User: A tyrosine sits near the start of a helix in my target, a GntR-family transcriptional regulator from Caldicellulosiruptor. How does this 66-residue minibinder meet that surface?

Target: MIEFNPNVPIYLQVLEYLKKQIISGKIRPGEKLPSVREMAQKFNINPNTAQRVFQELEREGLSKTERGIGNFVTSDTKLIHDLKEKMAEKIIEDFILAMKEIGYDQQEILNLLNEKLNGEE

Starting binder: MQTLKELKEKLPKEVRGSFKLALNRKFVKTYIDEDGTKRYSPEALEIGFEMWEDLKEDKKYLKENP

Predicted starting complex, target first:
Amino acid sequence: MIEFNPNVPIYLQVLEYLKKQIISGKIRPGEKLPSVREMAQKFNINPNTAQRVFQELEREGLSKTERGIGNFVTSDTKLIHDLKEKMAEKIIEDFILAMKEIGYDQQEILNLLNEKLNGEE
Amino acid sequence: MQTLKELKEKLPKEVRGSFKLALNRKFVKTYIDEDGTKRYSPEALEIGFEMWEDLKEDKKYLKENP
């Protein structure tokens, strides 16, 4: 169950959650997504919010509507891979900026990352 | 094209704290000028006002459906 941050629009938080499920493979390419009603009930959100989530997924090409059948995750695995890379690049950019704000330089960031990755599973 | 500070000044106080996060999640295009200052494409302001409406609608729904 997702606990929403009240300072961020709910649809963005649900959208981000679903994107992560798709890029990680927990929701497979071509898989059928829940209906708007089912989505709203699952997350305990406004049905209009659930509809907006689907609209945004489709705008990004991650899903498509099969008229009279439902919404499906794209079968375009290249698009899913490209989104994964784009999201990873953004995470790295934000991480680097945050580390520099507390006084780390490039080499110190690299050293700390190596220590954490080698010392943890 | 406007800076994050200029955009925040035009937006309600309620959205300012999470505005940058929203712009990033929607991959709003940016430009870095010759002074190193990041500027956002014109749709950034519209997104901020949409965000404010979204937050108001979220709060209304939660009050009515606790």

Advisor: Every structure and change in binding here is computed, not measured. The binder's second and third helices gather around the target's Tyr11 and the loop just before it, while a binder loop reaches Lys86 and Met87 on another target helix. Each round edits the parent, meaning the best binder so far.

User: Would you keep histidine in place of Asp58, in the third helix, or drop it?

Advisor: Drop it; predicted binding suffers badly. Asp58 hydrogen-bonds to the backbone of the target's Ile10, whereas the variant has no reliable docked structure. A small carboxylate suits the exposed backbone amides at the start of a helix, and histidine is probably a poor substitute.

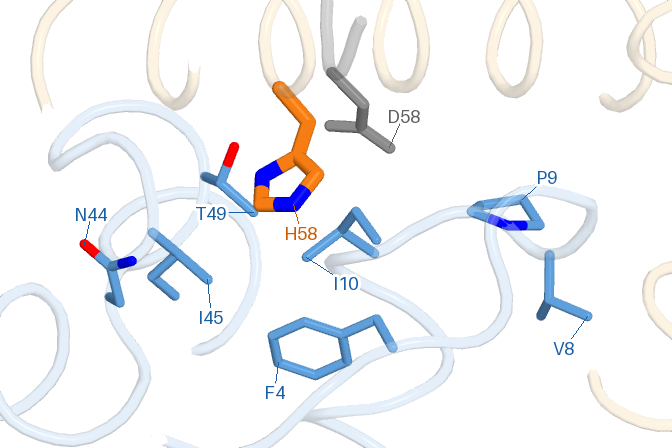
Histidine in place of Asp58 near the target's Pro9 and Ile10, with the old side chain gray, the new one orange and target residues blue. Dashes in these pictures mark polar contacts in a single prediction; the text counts only contacts that most of the models share.

User: Explain what phenylalanine in place of Leu55, on the same helix, does.

Advisor: It impairs predicted binding. Leu55 rests against the target's Asn7, Val8 and Pro9. With phenylalanine the binder cannot be placed confidently, perhaps because the rigid ring is too large to lie against that loop.

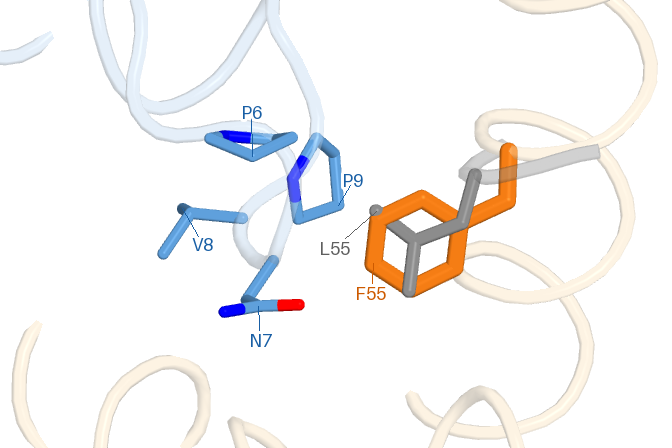
Phenylalanine in place of Leu55, beside the target's Asn7, Val8 and Pro9.

User: True or false: valine in place of Arg25, in the second helix, makes a weaker binder.

Advisor: False, it is predicted to be stronger, and it becomes the parent. Arginine leans on the target's Glu16. Valine touches Leu15 as well, and its backbone hydrogen-bonds to the target's Lys19. A compact nonpolar group may let the helix settle better. Elsewhere the binder's Ile32 and Lys38 gain contact with the target's Glu93, though its Glu57 loses a hydrogen bond to the target's Asn46.

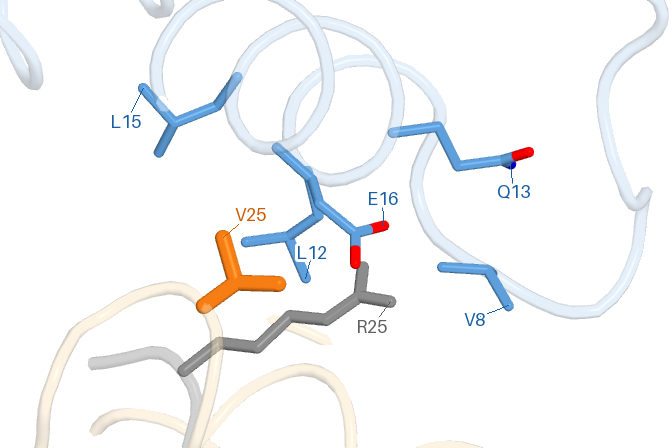
Valine in place of Arg25, facing the target's Leu12, Leu15 and Glu16.

User: Keep or drop isoleucine in place of Leu55?

Advisor: Either way; predicted binding hardly shifts, so the parent stays. Isoleucine covers the target's Asn7, Val8 and Pro9 just as leucine does, suggesting that an aliphatic group of this size fits with either branching.

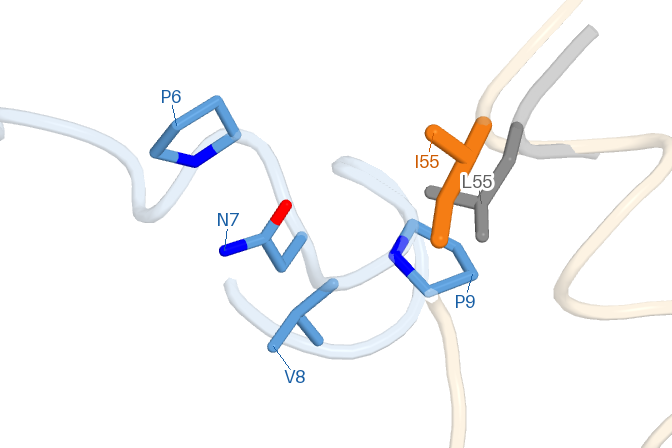
Isoleucine in place of Leu55, along the target's loop from Pro6 to Pro9.

User: What do phenylalanine in place of Asn24 and asparagine in place of Phe27 do together?

Advisor: They enhance predicted binding, and both carry forward. Asn24, in the second helix, only grazes the target's Lys90 and Asp94, while phenylalanine nestles against Met87, Lys90 and Ile91. In the following binder loop, position 27 trades packing against the target's Lys19, Ile23, Leu83 and Met87 for a hydrogen bond to Lys90. The ring may be better placed at 24, but neither edit can be credited alone.

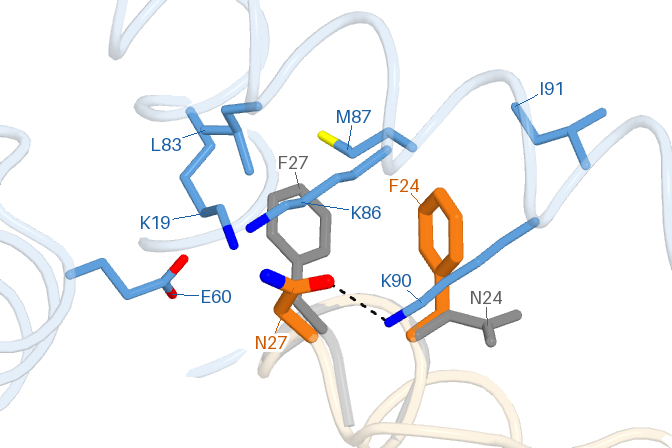
Phenylalanine in place of Asn24 and asparagine in place of Phe27, near the target's Met87, Lys90 and Ile91.

User: True or false: histidine in place of Val25 weakens binding.

Advisor: True, the prediction is weaker. Histidine retains valine's partners, adds the target's Leu12 and hydrogen-bonds to Lys19 and, through backbone, Arg59. However, the binder's Phe24 leaves the target's Ile91, and its Lys26 loses a hydrogen bond to the target's Tyr11. The larger residue seems to gain contacts at its neighbours' expense.

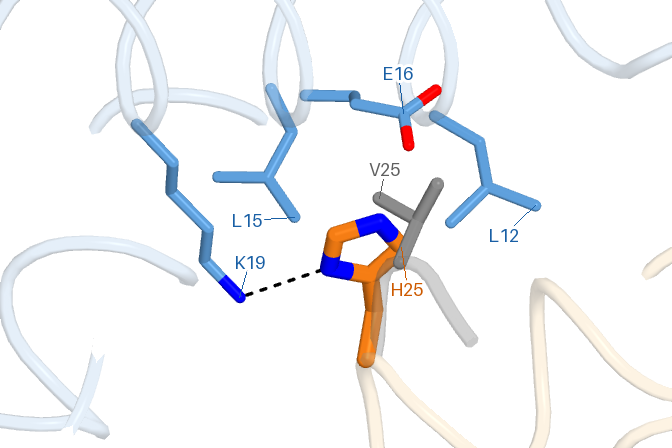
Histidine in place of Val25, among the target's Leu12, Leu15, Glu16 and Lys19.

User: Would you keep leucine in place of Ile32, in the first strand?

Advisor: It makes little predicted difference, so the parent stands. Ile32 touches the target's Glu93, while leucine finds no lasting partner, and the binder's Lys38 slips off the target's Leu97. Those contacts appear to contribute little.

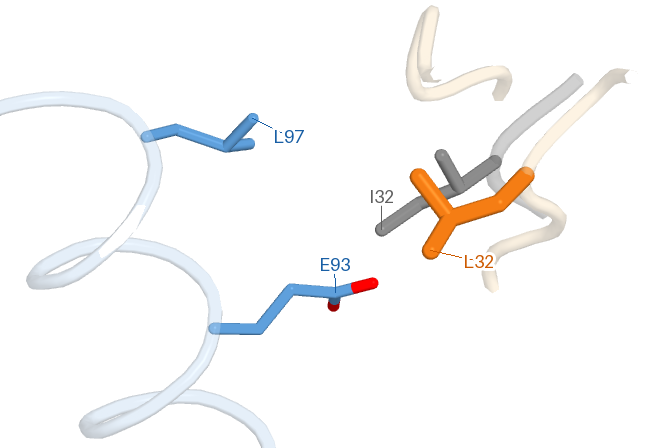
Leucine in place of Ile32, near the target's Glu93 and Leu97.

User: Explain the effect of methionine in place of Ser18 with tyrosine in place of Val28.

Advisor: Predicted binding is essentially unchanged, and neither edit is kept. Ser18, in the second helix, hydrogen-bonds to the backbone of the target's Asn7 and touches Val8; methionine simply packs against both. Loop position 28 bonds to the target's Lys90 through its backbone, which tyrosine can do as well as valine.

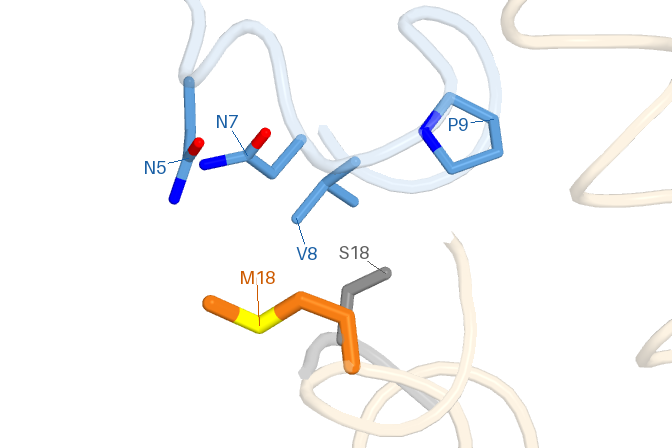
Methionine in place of Ser18, beside the target's Asn7 and Val8.

User: True or false: leucine in place of Asp54, in the third helix, makes a weaker binder.

Advisor: False, modelled binding is stronger, and this is the new parent. Aspartate lies against the target's Pro9 and Tyr11 and forms a salt bridge with Arg52. Leucine gives up the bridge but packs against all of them, and the binder's Leu21 and Ala22 now reach the target's Leu12. Covering the proline and tyrosine rings with a nonpolar group probably outweighs the lost charge pair.

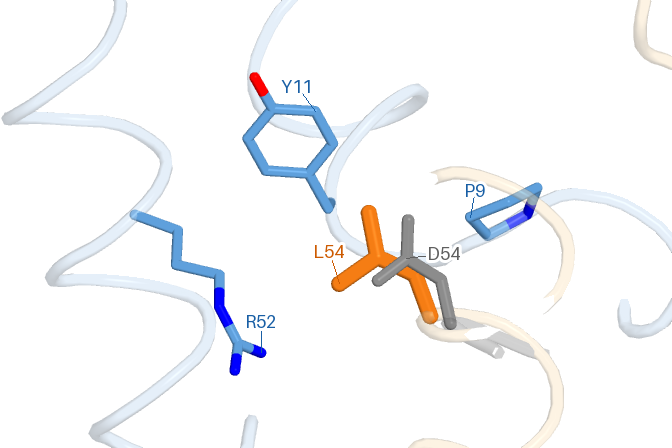
Leucine in place of Asp54, facing the target's Pro9, Tyr11 and Arg52.

User: Keep or drop methionine in place of Leu54?

Advisor: Drop it; predicted binding suffers. Methionine still meets the target's Pro9 and Tyr11 but misses Arg52. The binder also loses its Glu57 salt bridge to that arginine and the packing of Leu21 and Met51 on the target's Leu12 and Tyr11, respectively. Leucine's branched shape seems to matter along with its hydrophobicity.

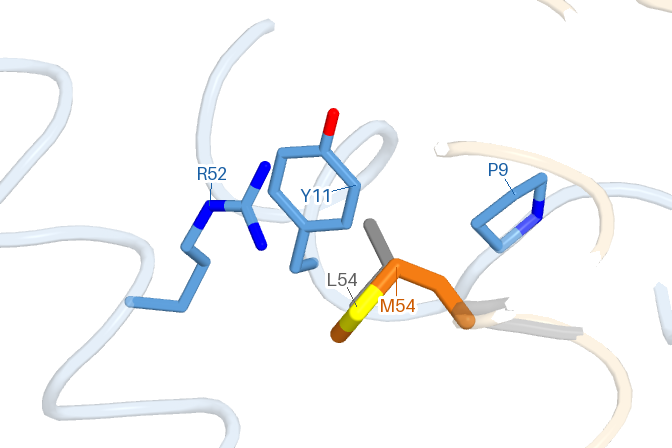
Methionine in place of Leu54, beside the target's Pro9, Tyr11 and Arg52.

User: What do glycine in place of Ala22 and alanine in place of Tyr61 do?

Advisor: They severely impair predicted binding, leaving no dependable model of the complex. In the parent, Ala22 in the second helix touches the target's Leu12, and Tyr61 in the third covers Ile45 and Asn46. Both edits remove packing surface, and glycine may loosen the helix, but their shares cannot be separated.

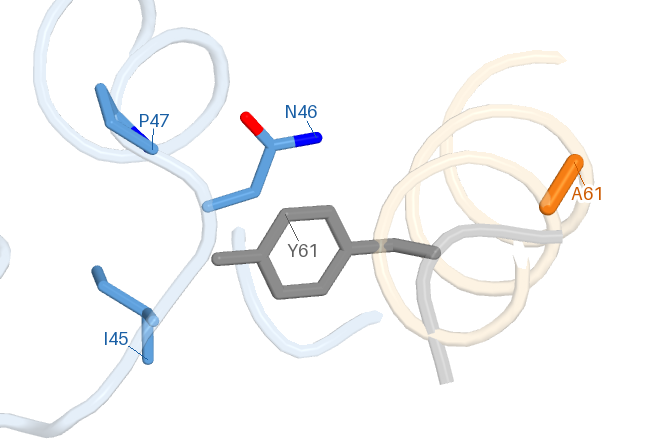
Alanine in place of Tyr61, laid onto the parent's pose near the target's Ile45, Asn46 and Pro47.

User: True or false: tyrosine in place of Phe24 with alanine in place of Val28 weakens binding.

Advisor: False; predicted binding barely shifts, and the parent stays. Tyrosine occupies the same patch on the target's Met87, Lys90 and Ile91, and alanine preserves the backbone bond to Lys90. There is apparently room for the added hydroxyl.

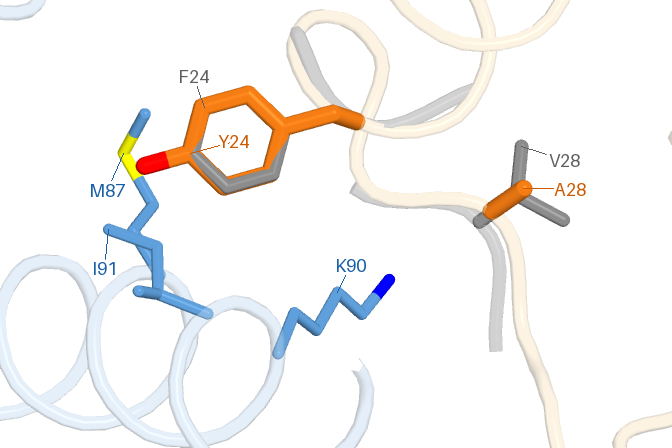
Tyrosine in place of Phe24 and alanine in place of Val28, near the target's Met87, Lys90 and Ile91.

User: Would you keep methionine in place of Ala22?

Advisor: No, predicted binding suffers. Methionine adds the target's Pro9 to alanine's contact with Leu12, so the contacts alone don't explain the decline. The space may be too tight for a long side chain.

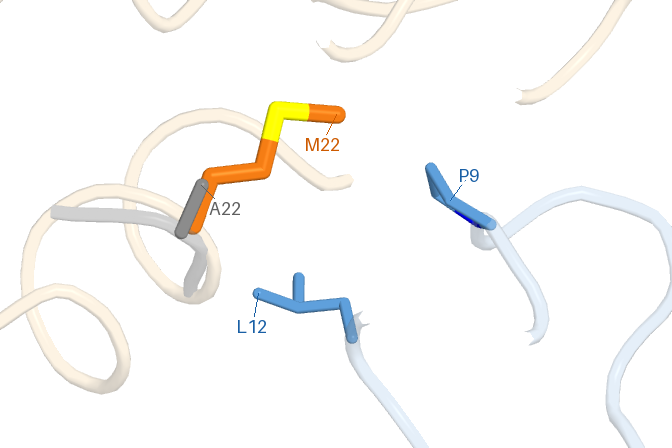
Methionine in place of Ala22, beside the target's Pro9 and Leu12.

User: Explain what tyrosine in place of Asp58 does.

Advisor: It greatly impairs predicted binding. Aspartate holds the backbone of the target's Ile10, while the tyrosine variant, like the histidine one, yields no trustworthy placement. Both results suggest that a ring cannot replace the small carboxylate here.

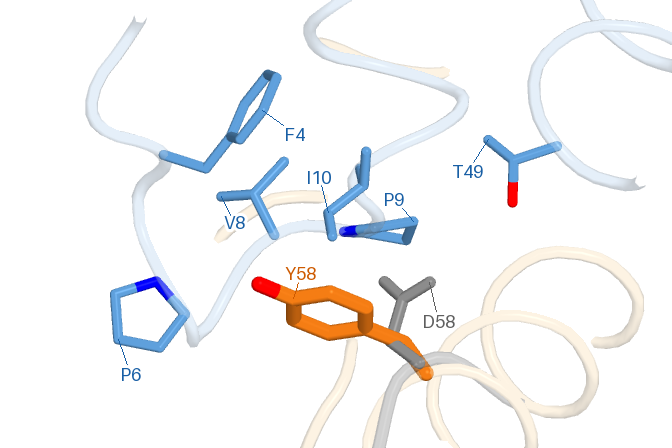
Tyrosine in place of Asp58, laid onto the parent's pose near the target's Val8, Pro9 and Ile10.

User: True or false: glutamine in place of Lys38 with valine in place of Leu55 makes a weaker binder.

Advisor: True, it is predicted to be far weaker. Lys38, in the second strand, forms salt bridges with the target's Glu93 and Asp94, which glutamine reduces to hydrogen bonds. Valine still touches the target's Val8 and Pro9 and adds Asn7, but the binder's Leu21 and Ala22 come away from the target's Leu12. The lost charge, the shorter side chain or both could be responsible.

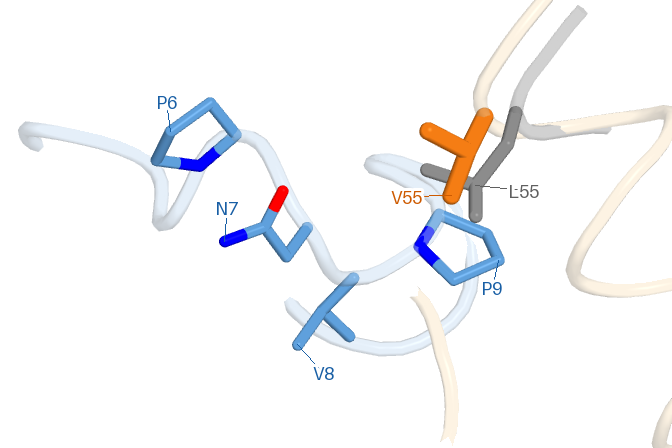
Valine in place of Leu55, against the target's Asn7, Val8 and Pro9.

User: Keep or drop tyrosine in place of Gly36, also in the second strand?

Advisor: Drop it; predicted binding falls sharply. Gly36 only brushes the target's Leu97, and the variant's position on the target is uncertain. So slight a contact explains little, but the binder's fold may need a backbone shape that glycine adopts most easily.

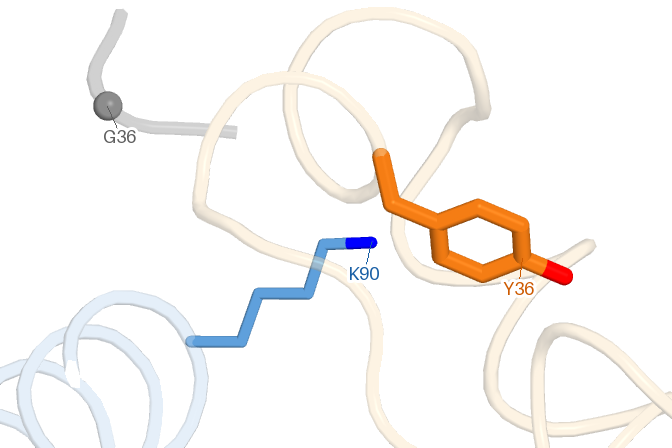
Tyrosine in place of Gly36, laid onto the parent's pose with the target's Lys90.

User: What do glycine in place of Ser18 and proline in place of Val28 do?

Advisor: They impair predicted binding heavily. Glycine hardly reaches the target's Val8, where serine packs, and proline loses the backbone bond to Lys90 that valine, tyrosine and alanine all make. The binder's Lys20 also loses its salt bridge to the target's Asp94, and its Leu21 and Ala22 leave the target's Leu12. Either edit could disturb the backbone, since glycine adds flexibility and proline restricts it.

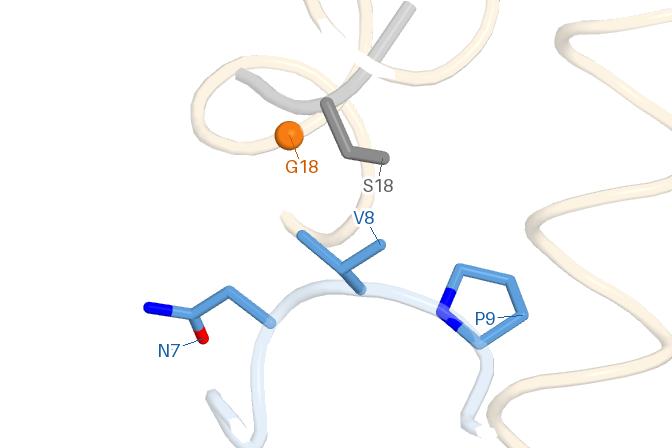
Glycine in place of Ser18, near the target's Asn7, Val8 and Pro9.

User: Which design comes out best, and what does this target want?

Advisor: The best carries phenylalanine in place of Asn24, valine in place of Arg25, asparagine in place of Phe27 and leucine in place of Asp54. It is predicted to bind far better than the starting design, with a confidently modelled interface.

Final binder: MQTLKELKEKLPKEVRGSFKLALFVKNVKTYIDEDGTKRYSPEALEIGFEMWELLKEDKKYLKENP

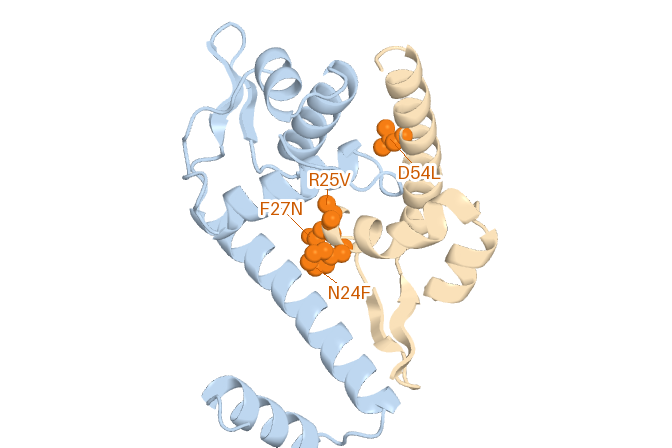
The whole final complex, with the target pale blue, the binder pale orange and side chains that differ from the start as orange spheres.

The predictions favor closely fitted nonpolar side chains around the target's Pro9, Tyr11 and Leu12: leucine at binder position 54, leucine or isoleucine at 55, valine at 25 and alanine at 22. They favor Asp58 against the backbone of the target's Ile10 and, on evidence from paired edits, an aromatic ring at 24 against the target's Met87, Lys90 and Ile91, with Asn27 bonding to that lysine. The binder's Lys26 bridges Tyr11 and Glu56 on the target and is untested. Its Lys38 and Tyr61 seem worth retaining, though each is only changed alongside another edit.

The predictions argue against rings at binder positions 25, 36, 55 and 58 and methionine at 22 or 54. They also caution against glycine in the second helix and proline at 28, although those appear only in pairs.